Biochemist: The target is a DUF4402 domain-containing protein from Bacteroidota: MVSTYQNLNFGTFCYGSGSGTTVTIDPFGARSSTGDIILIGSSFSAALYDVEAIPGTIVNIVNGPDAILTGSNGGTMTLHIGNSNPQSPFVTTGAHTAVNIGGTLQVGSSVANPSGIYGGTFSVTFIQE

The starting minibinder is: SSEAEQDVNARFLLFDDLSPRYRLARFSDGDFVLLKFDENGKLESIEIIDEDEAEEVVEEAEQ

Predicted complex (target, then binder):
Amino acid sequence: MVSTYQNLNFGTFCYGSGSGTTVTIDPFGARSSTGDIILIGSSFSAALYDVEAIPGTIVNIVNGPDAILTGSNGGTMTLHIGNSNPQSPFVTTGAHTAVNIGGTLQVGSSVANPSGIYGGTFSVTFIQE
Amino acid sequence: SSEAEQDVNARFLLFDDLSPRYRLARFSDGDFVLLKFDENGKLESIEIIDEDEAEEVVEEAEQ
């Protein structure tokens, strides 16, 4: 059984003066950016899951397709689902395994995207072998 | 197998360019984010300021 406990949250950011770039949350919860993105505040997180399986189960993780985030005032951004911690595949050692998954957000150009809250959903499949 | 659907969120702010040195955006109902740049265009600071402070910054930039 897989339960979700924490959203993938890229937090708050803006452009400086440049072209479109990305924001990344790694599976260890660190946030970084490329290009001319200025990261603001300390509210961000990797996705968090609980994987319940009999100890010794081999678990493989299959990421779903890129996801589209829709802005509260229009506009879109694209999520590329990232790597996991523990790295896939992994073998469970207890009945419950915490799994973090990060991602990379393609922010695009400032011309297309107004200020706002951008949200969406993405899918990840946990295969027990 | 188990398919898990998860939420993803981000908050994007566009800033008003008040001057070559200052950019301002509303952060919440009572707070603003102020970016200050040095004379070479390098980001010098990021500050959360209240609405009264934001108004003062706008007035100074308009002089």

Structural biologist: Every structure and outcome here comes from prediction, not from measured binding.

Biochemist: The binder's Ala4 touches target Tyr49 and pairs with the Val124 backbone. Is Ala4Val predicted to bind better or worse?

Structural biologist: Neither; about the same. Valine adds contact with target Val2 and Phe126, apparently too little to matter alone. The starting design stays.

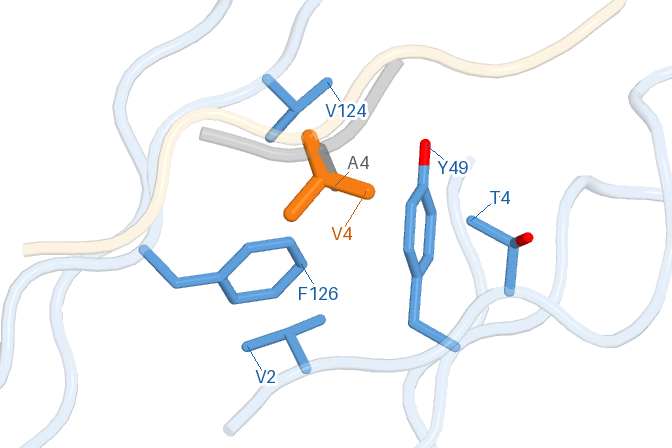
Ala4Val near target Val2, Tyr49 and Phe126, with the old side chain gray, the new one orange and target residues blue. These views use one predicted model apiece and draw its polar contacts as dashes; the text goes by what most predictions agree on, which may be fewer bonds.

Biochemist: Binder Glu3 rests against target Ser123, while Leu14 touches target Pro114 and hydrogen-bonds through its backbone to Ser115. Any predicted penalty from Glu3Gln with Leu14Ile?

Structural biologist: None, and no bonus either. Both replacements keep those contacts, probably because their sizes are similar. Neither is kept.

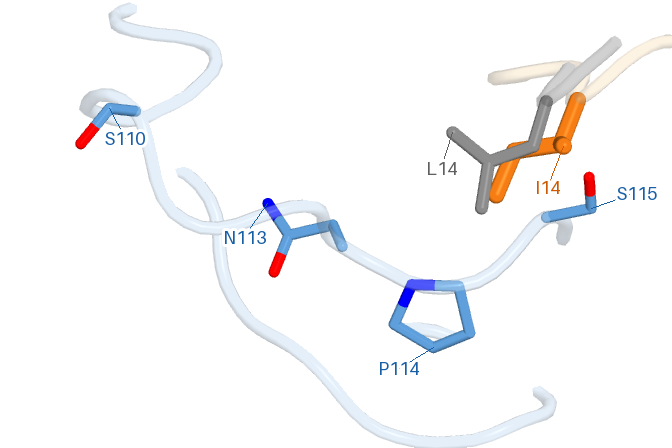
Leu14Ile near target Pro114 and Ser115.

Biochemist: Binder Val8 sits among target Leu8, Phe10, Leu69, Leu79 and Phe122, and Leu13 touches target Thr12. Are Val8Phe and Leu13Ile together predicted to be enhancing, neutral or detrimental?

Structural biologist: Strongly detrimental, with no reliable bound structure. A phenyl ring may overfill that hydrophobic pocket, though Leu13Ile could contribute.

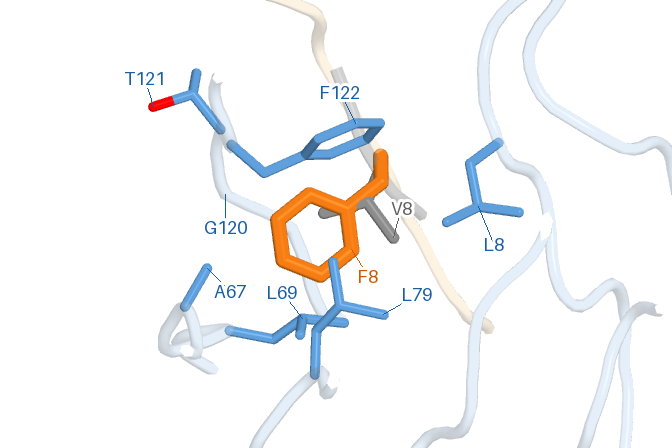
Val8Phe near target Leu8, Leu69, Leu79 and Phe122.

Biochemist: Binder Arg11 touches target Thr12 and Ile117. Is Arg11Asn, with Leu14Val beside target Pro114, a predicted upgrade or downgrade?

Structural biologist: A sideways move, so neither is kept. Asn11 adds a hydrogen bond to target Thr12, while Val14 trades Pro114 for contact with Ser115. The backbone bonds survive, which may matter more.

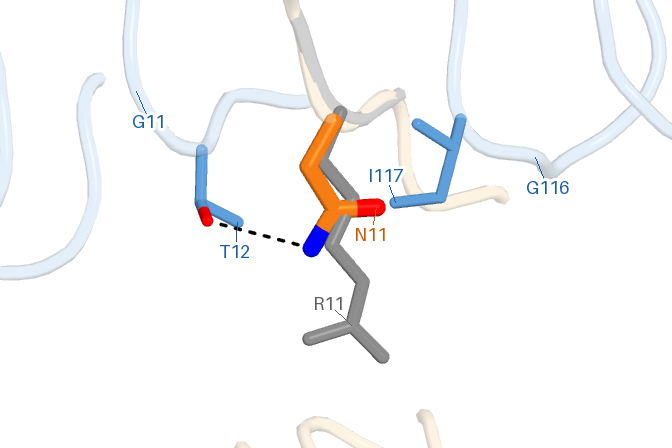
Arg11Asn near target Thr12 and Ile117.

Biochemist: Take Glu3Asp alone, shortening the side chain against target Ser123. Is predicted binding preserved, improved or reduced?

Structural biologist: Preserved. Aspartate exchanges that contact for a hydrogen bond to target Thr125, seemingly an even trade. We stay with the starting design.

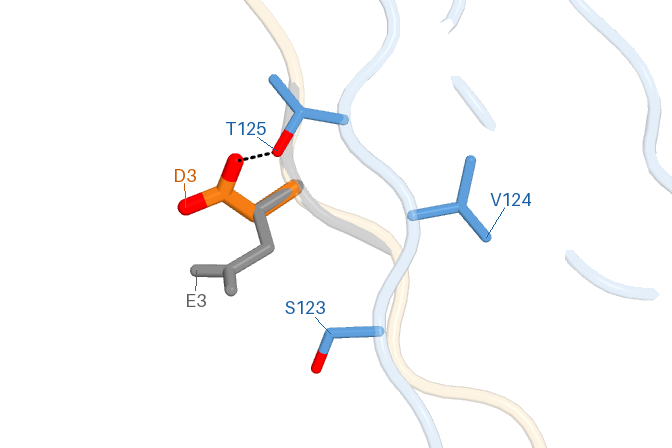
Glu3Asp near target Ser123 and Thr125.

Biochemist: Binder Leu13 and Leu14 touch target Thr12 and Pro114, Arg23 bonds to the target's Gly16 backbone, and Leu43 touches its Ile38. Is predicted binding better or worse with Leu13Tyr, Leu14Phe, Arg23Ser and Leu43Glu?

Structural biologist: Far worse, and the binder can't be placed reliably. The rings may crowd the strand, or a charge may suit target Ile38 poorly; I can't separate the causes.

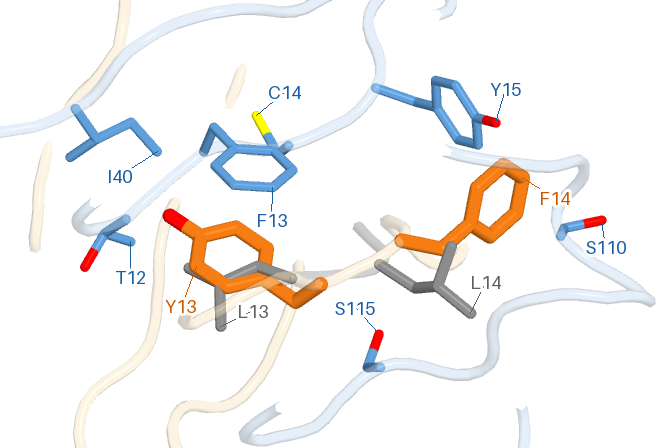
Leu13Tyr and Leu14Phe near target Thr12, Cys14, Tyr15 and Ser115.

Biochemist: Binder Ala4 meets target Tyr49, Val8 occupies the pocket, Asn9 bonds to target Asn7, and Phe15 touches target Cys14 and Ile40. Any predicted penalty from Ala4Lys, Val8Leu, Asn9Thr and Phe15Glu?

Structural biologist: Yes, a large one, again without a trustworthy complex. Placing charges at hydrophobic contacts could be responsible, as could enlarging Val8.

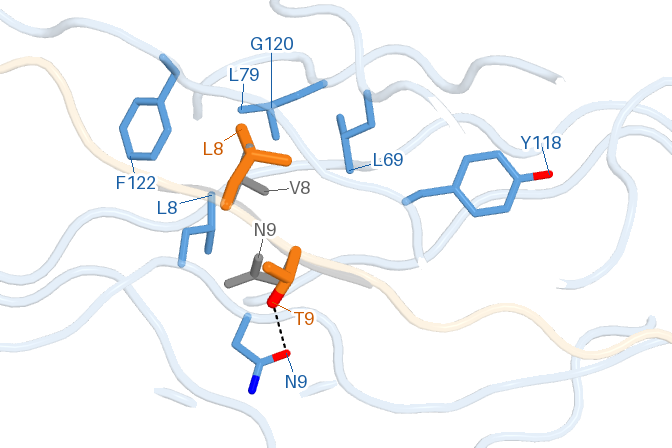
Val8Leu and Asn9Thr near target Leu8, Asn9, Leu69 and Phe122.

Biochemist: Binder Phe12 lies among target Phe13, Tyr15, Met77, Val107, Pro114 and Tyr118. How would you classify the predicted effect of Phe12Leu, with Ala4Ile by target Tyr49 and Asn9Glu by target Asn7?

Structural biologist: Enhancing; this becomes the best design so far. Ile4 reaches target Val2 and Phe126, Glu9 trades the Asn7 bond for contact with target Asn9, and Leu12 loses Val107 and Pro114 but gains Ser115. A smaller residue 12 may fit more easily, though no change is isolated.

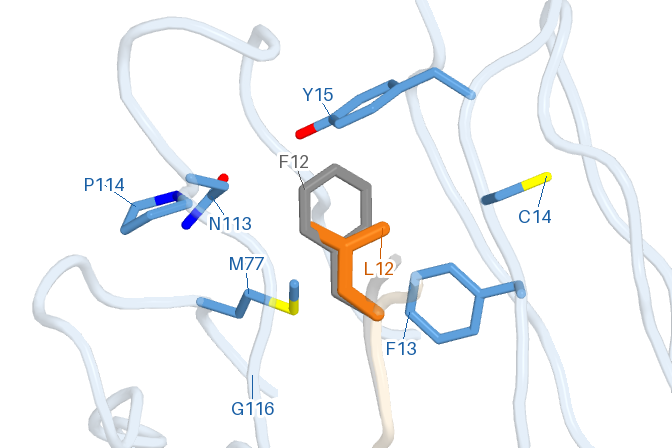
Phe12Leu near target Phe13, Tyr15, Met77 and Pro114.

Biochemist: Now binder Glu9 touches target Asn9, Leu14 grazes target Ser115, and Phe15 meets target Cys14 and Ile40. Are Glu9Asn, Leu14Gln and Phe15Trp a predicted upgrade or downgrade?

Structural biologist: A downgrade. Asn9 regains its bond to target Asn7, Gln14 rests on Ser115, and Trp15 swaps Ile40 for Tyr15. Those contacts don't clearly explain the drop.

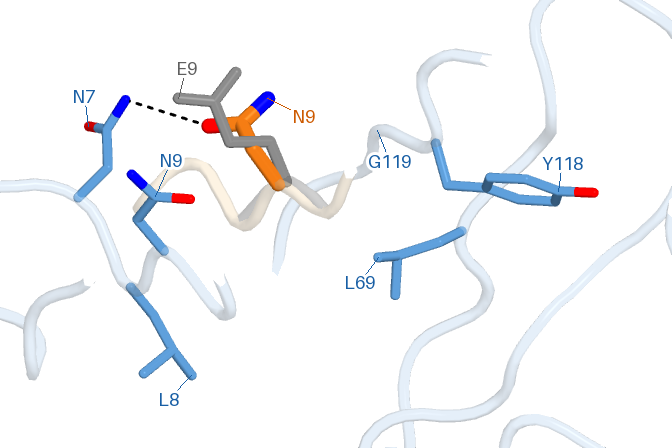
Glu9Asn near target Asn7, Leu8 and Asn9.

Biochemist: Binder Asp7 touches target Asn7, and Arg11 touches target Thr12 and Ile117. Do Asp7Arg and Arg11Glu preserve, improve or reduce predicted binding?

Structural biologist: They reduce it. The contacts persist and Glu11 even adds a hydrogen bond to target Thr12, so the cause is unclear.

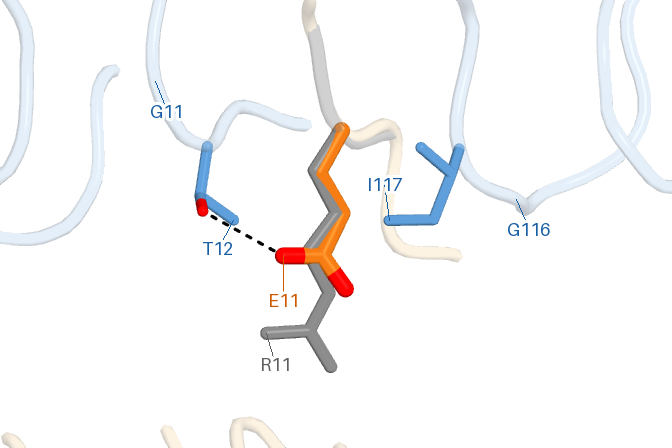
Arg11Glu near target Thr12 and Ile117.

Biochemist: Suppose Asp7Arg and Arg11Glu come with Ile4Val, against target Val2, Tyr49 and Phe126, and Phe15Trp, by target Cys14 and Ile40. Better or worse predicted binding?

Structural biologist: Better, and all four carry forward. Val4 keeps its contacts. Trp15 touches target Cys14, Tyr15, Gly16 and Ile38, and both it and binder Leu13 gain backbone bonds to Tyr15. That extended pairing may explain the gain, but tryptophan also appeared in a losing variant, so context matters.

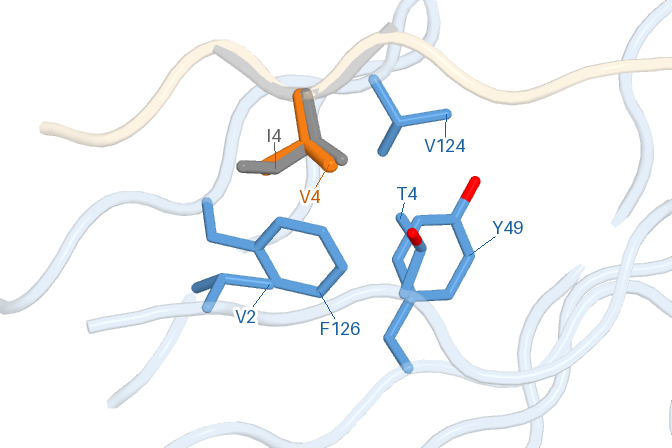
Ile4Val near target Val2, Tyr49 and Phe126.

Biochemist: Binder Leu13 pairs with target Phe13 and Tyr15, Leu14 touches target Tyr15 and Pro114, Phe27 meets target Thr12 and Ile40, and Ser28 meets target Ile117. Any predicted penalty from Leu13Ile, Leu14Phe, Phe27Leu and Ser28Ile?

Structural biologist: A heavy one. Binder residues 13 and 15 lose their backbone bonds to target Tyr15, Phe14 touches only Ser115, and residues 27 and 28 lose steady contact. The extended pairing seems to unravel.

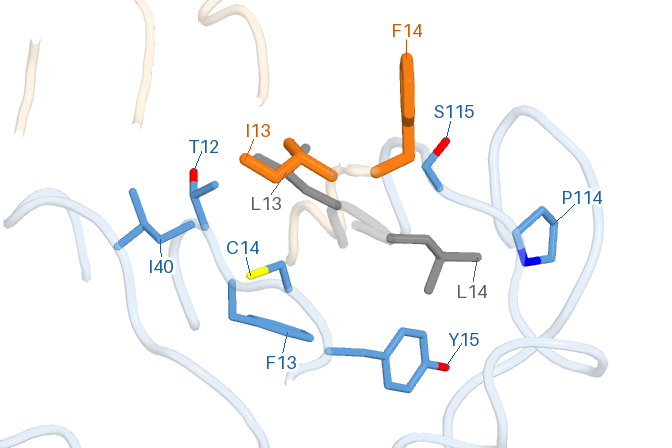
Leu13Ile and Leu14Phe near target Thr12, Tyr15, Ile40 and Ser115.

Biochemist: Binder Leu12 touches target Phe13, Tyr15, Met77, Asn113 and Tyr118. Is Leu12Gly predicted to be enhancing, neutral or detrimental?

Structural biologist: Enhancing, and it is kept. Glycine retains only the backbone bond to target Gly116, but binder Leu14 gains target Gly16 and Ala112, and Trp15 reaches Asp36. Removing the side chain may let its neighbors settle closer.

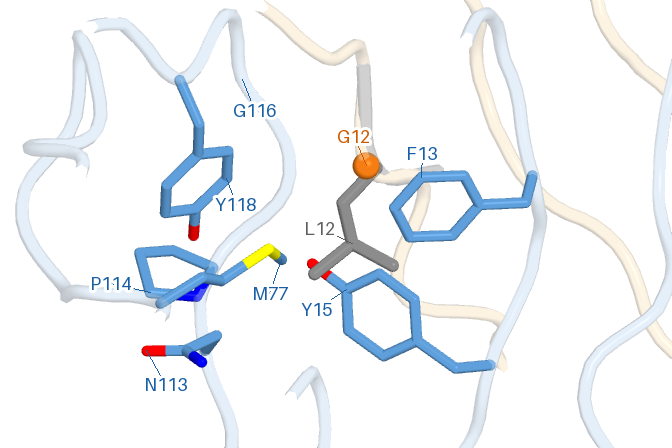
Leu12Gly near target Phe13, Tyr15, Met77 and Tyr118.

Biochemist: Binder Leu14 now contacts target Tyr15, Gly16, Ala112 and Pro114; Glu9 touches target Asn9, and Ser28 skims target Ile117. Are Glu9Asn, Leu14Gln and Ser28Ala a predicted upgrade or downgrade?

Structural biologist: A large downgrade. Ala28 touches Ile117, and Asn9 and Gln14 add hydrogen bonds, but Gln14 leaves target Gly16 and Ala112. Binder Trp15 also loses its backbone pairing and packing with target Tyr15, which may outweigh the new bonds.

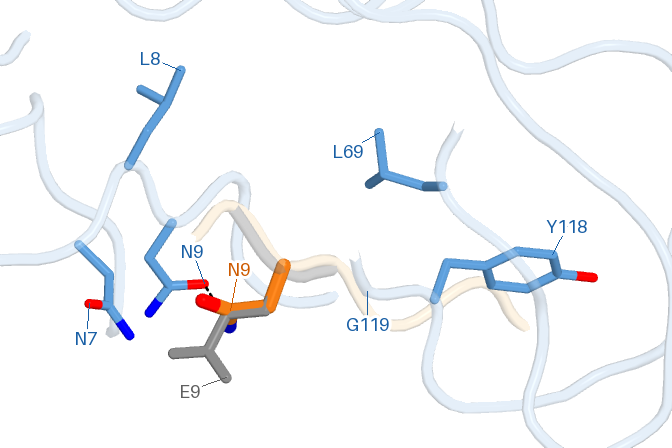
Glu9Asn near target Asn7, Leu8 and Asn9.

Biochemist: And just Glu9Asn and Leu14Gln, at those same contacts? Is predicted binding preserved, improved or reduced?

Structural biologist: Sharply reduced, with the same losses at binder Trp15, so the drop doesn't require Ser28Ala. I suspect glutamine's new bonds to the target's Ser110 and Asn113 backbone disturb its neighbor, but Glu9Asn could contribute.

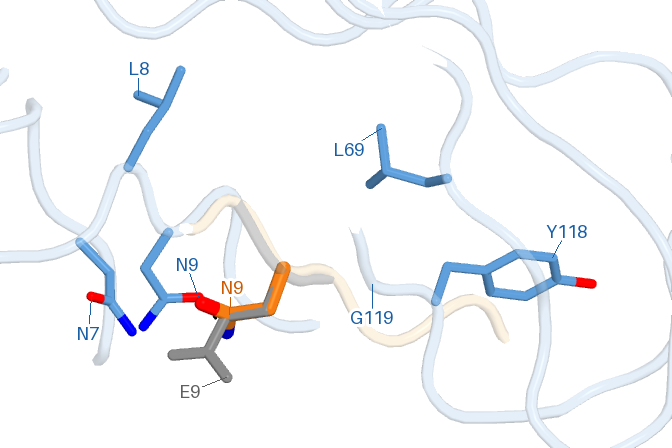
Glu9Asn beside target Asn7, Leu8 and Asn9.

Biochemist: Binder Glu3 only brushes target Ser123, Val124 and Thr125. With Glu3Thr added to Glu9Asn and Leu14Gln, is predicted binding better or worse than for the best design so far?

Structural biologist: About the same, so nothing is kept, yet adding threonine offsets the pair's penalty. Thr3 hydrogen-bonds to target Thr125, Gln14 forgoes those extra bonds, and binder Trp15 keeps its pairing. Threonine favors strands and may steady this one.

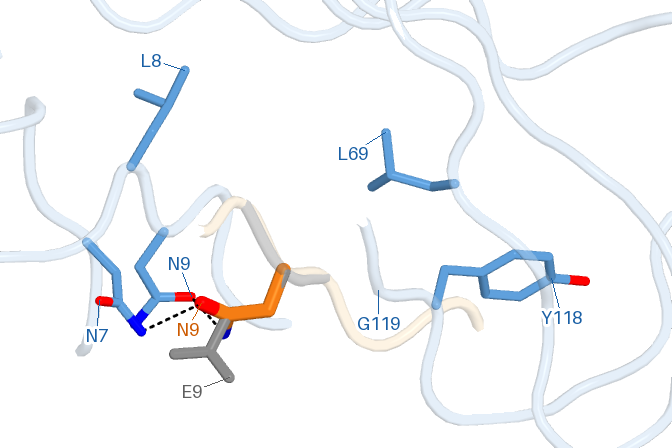
Glu9Asn with target Asn7, Leu8 and Asn9.

Biochemist: Any predicted penalty from Glu3Thr, at that loose contact, with Phe27Met, where the ring touches target Thr12 and Ile40?

Structural biologist: None; it's a bonus, and both carry forward. Thr3 bonds to target Thr125. Met27 has no lasting target contact, but binder Val33 gains Cys14 and Ile40. The previous variant suggests threonine helps, though methionine may too.

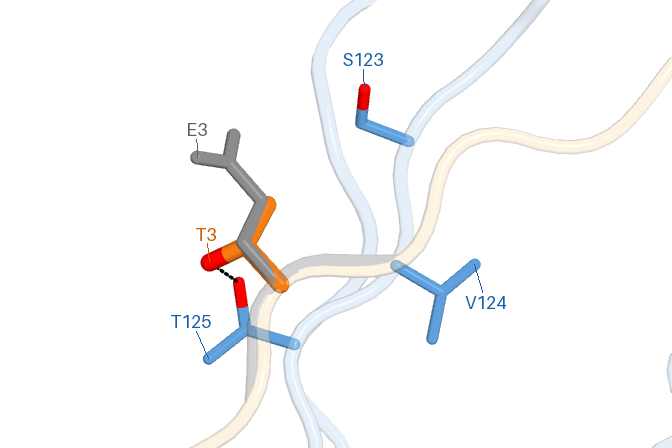
Glu3Thr near target Ser123, Val124 and Thr125.

Biochemist: Binder Gly12 pairs with target Gly116, and Ile46 touches target Ile40. How would you classify the predicted effect of Gly12Asn with Ile46Leu?

Structural biologist: Detrimental. Leu46 keeps its contact, while Asn12 meets target Phe13, Met77 and Tyr118 and bonds to the Asn113 backbone. Binder Leu14 loses target Gly16, and Val33 loses Cys14. Refilling this largely hydrophobic space with a polar group may be costly, though Ile46Leu isn't excluded.

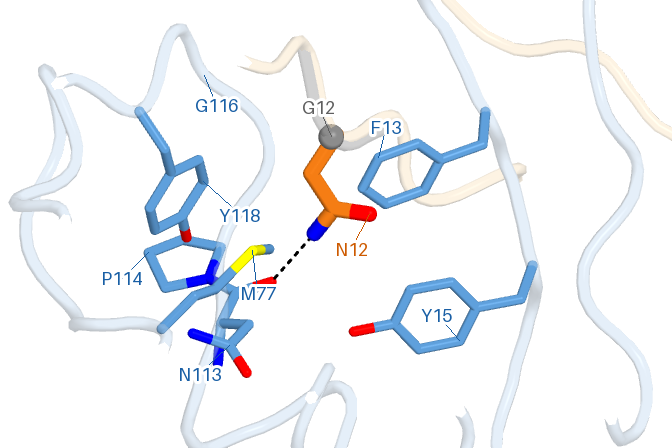
Gly12Asn near target Phe13, Met77, Asn113 and Tyr118.

Biochemist: Which design is best overall?

Structural biologist: The one completed by Glu3Thr and Phe27Met, confidently modelled and predicted to bind far better than the start: SSTVEQRVEAEGLLWDDLSPRYRLARMSDGDFVLLKFDENGKLESIEIIDEDEAEEVVEEAEQ

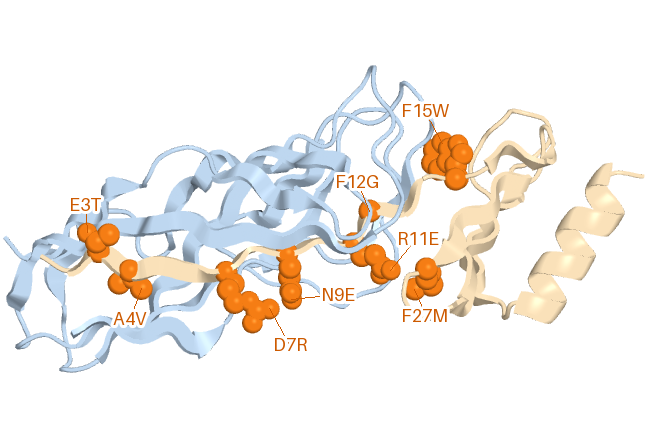
The final complex, with the target pale blue, the binder pale orange and side chains that differ from the start as orange spheres.

Biochemist: What does this target want from a binder?

Structural biologist: The predictions favor a long strand, binder residues 2 to 15, pairing with target backbone on both sides, from Phe126 to Gly116 and from Leu8 to Tyr15. They favor threonine at binder position 3 for target Thr125, a modest hydrophobic residue at 4, valine in the pocket at 8, and glycine at 12. Leucines at 13 and 14 and tryptophan at 15 accompany the pairing around target Tyr15, while binder Val33, Leu35, Leu43 and Ile46 cover target Ile38 and Ile40. Positions 7, 9 and 11 take polar side chains, with effects that depend on context.

They disfavor variants with larger residues at 8, rings at 14, charges at hydrophobic contacts or a side chain restored at 12, although most of that evidence comes from combined changes. Extra contacts alone don't ensure better predicted binding, especially when backbone pairing is lost.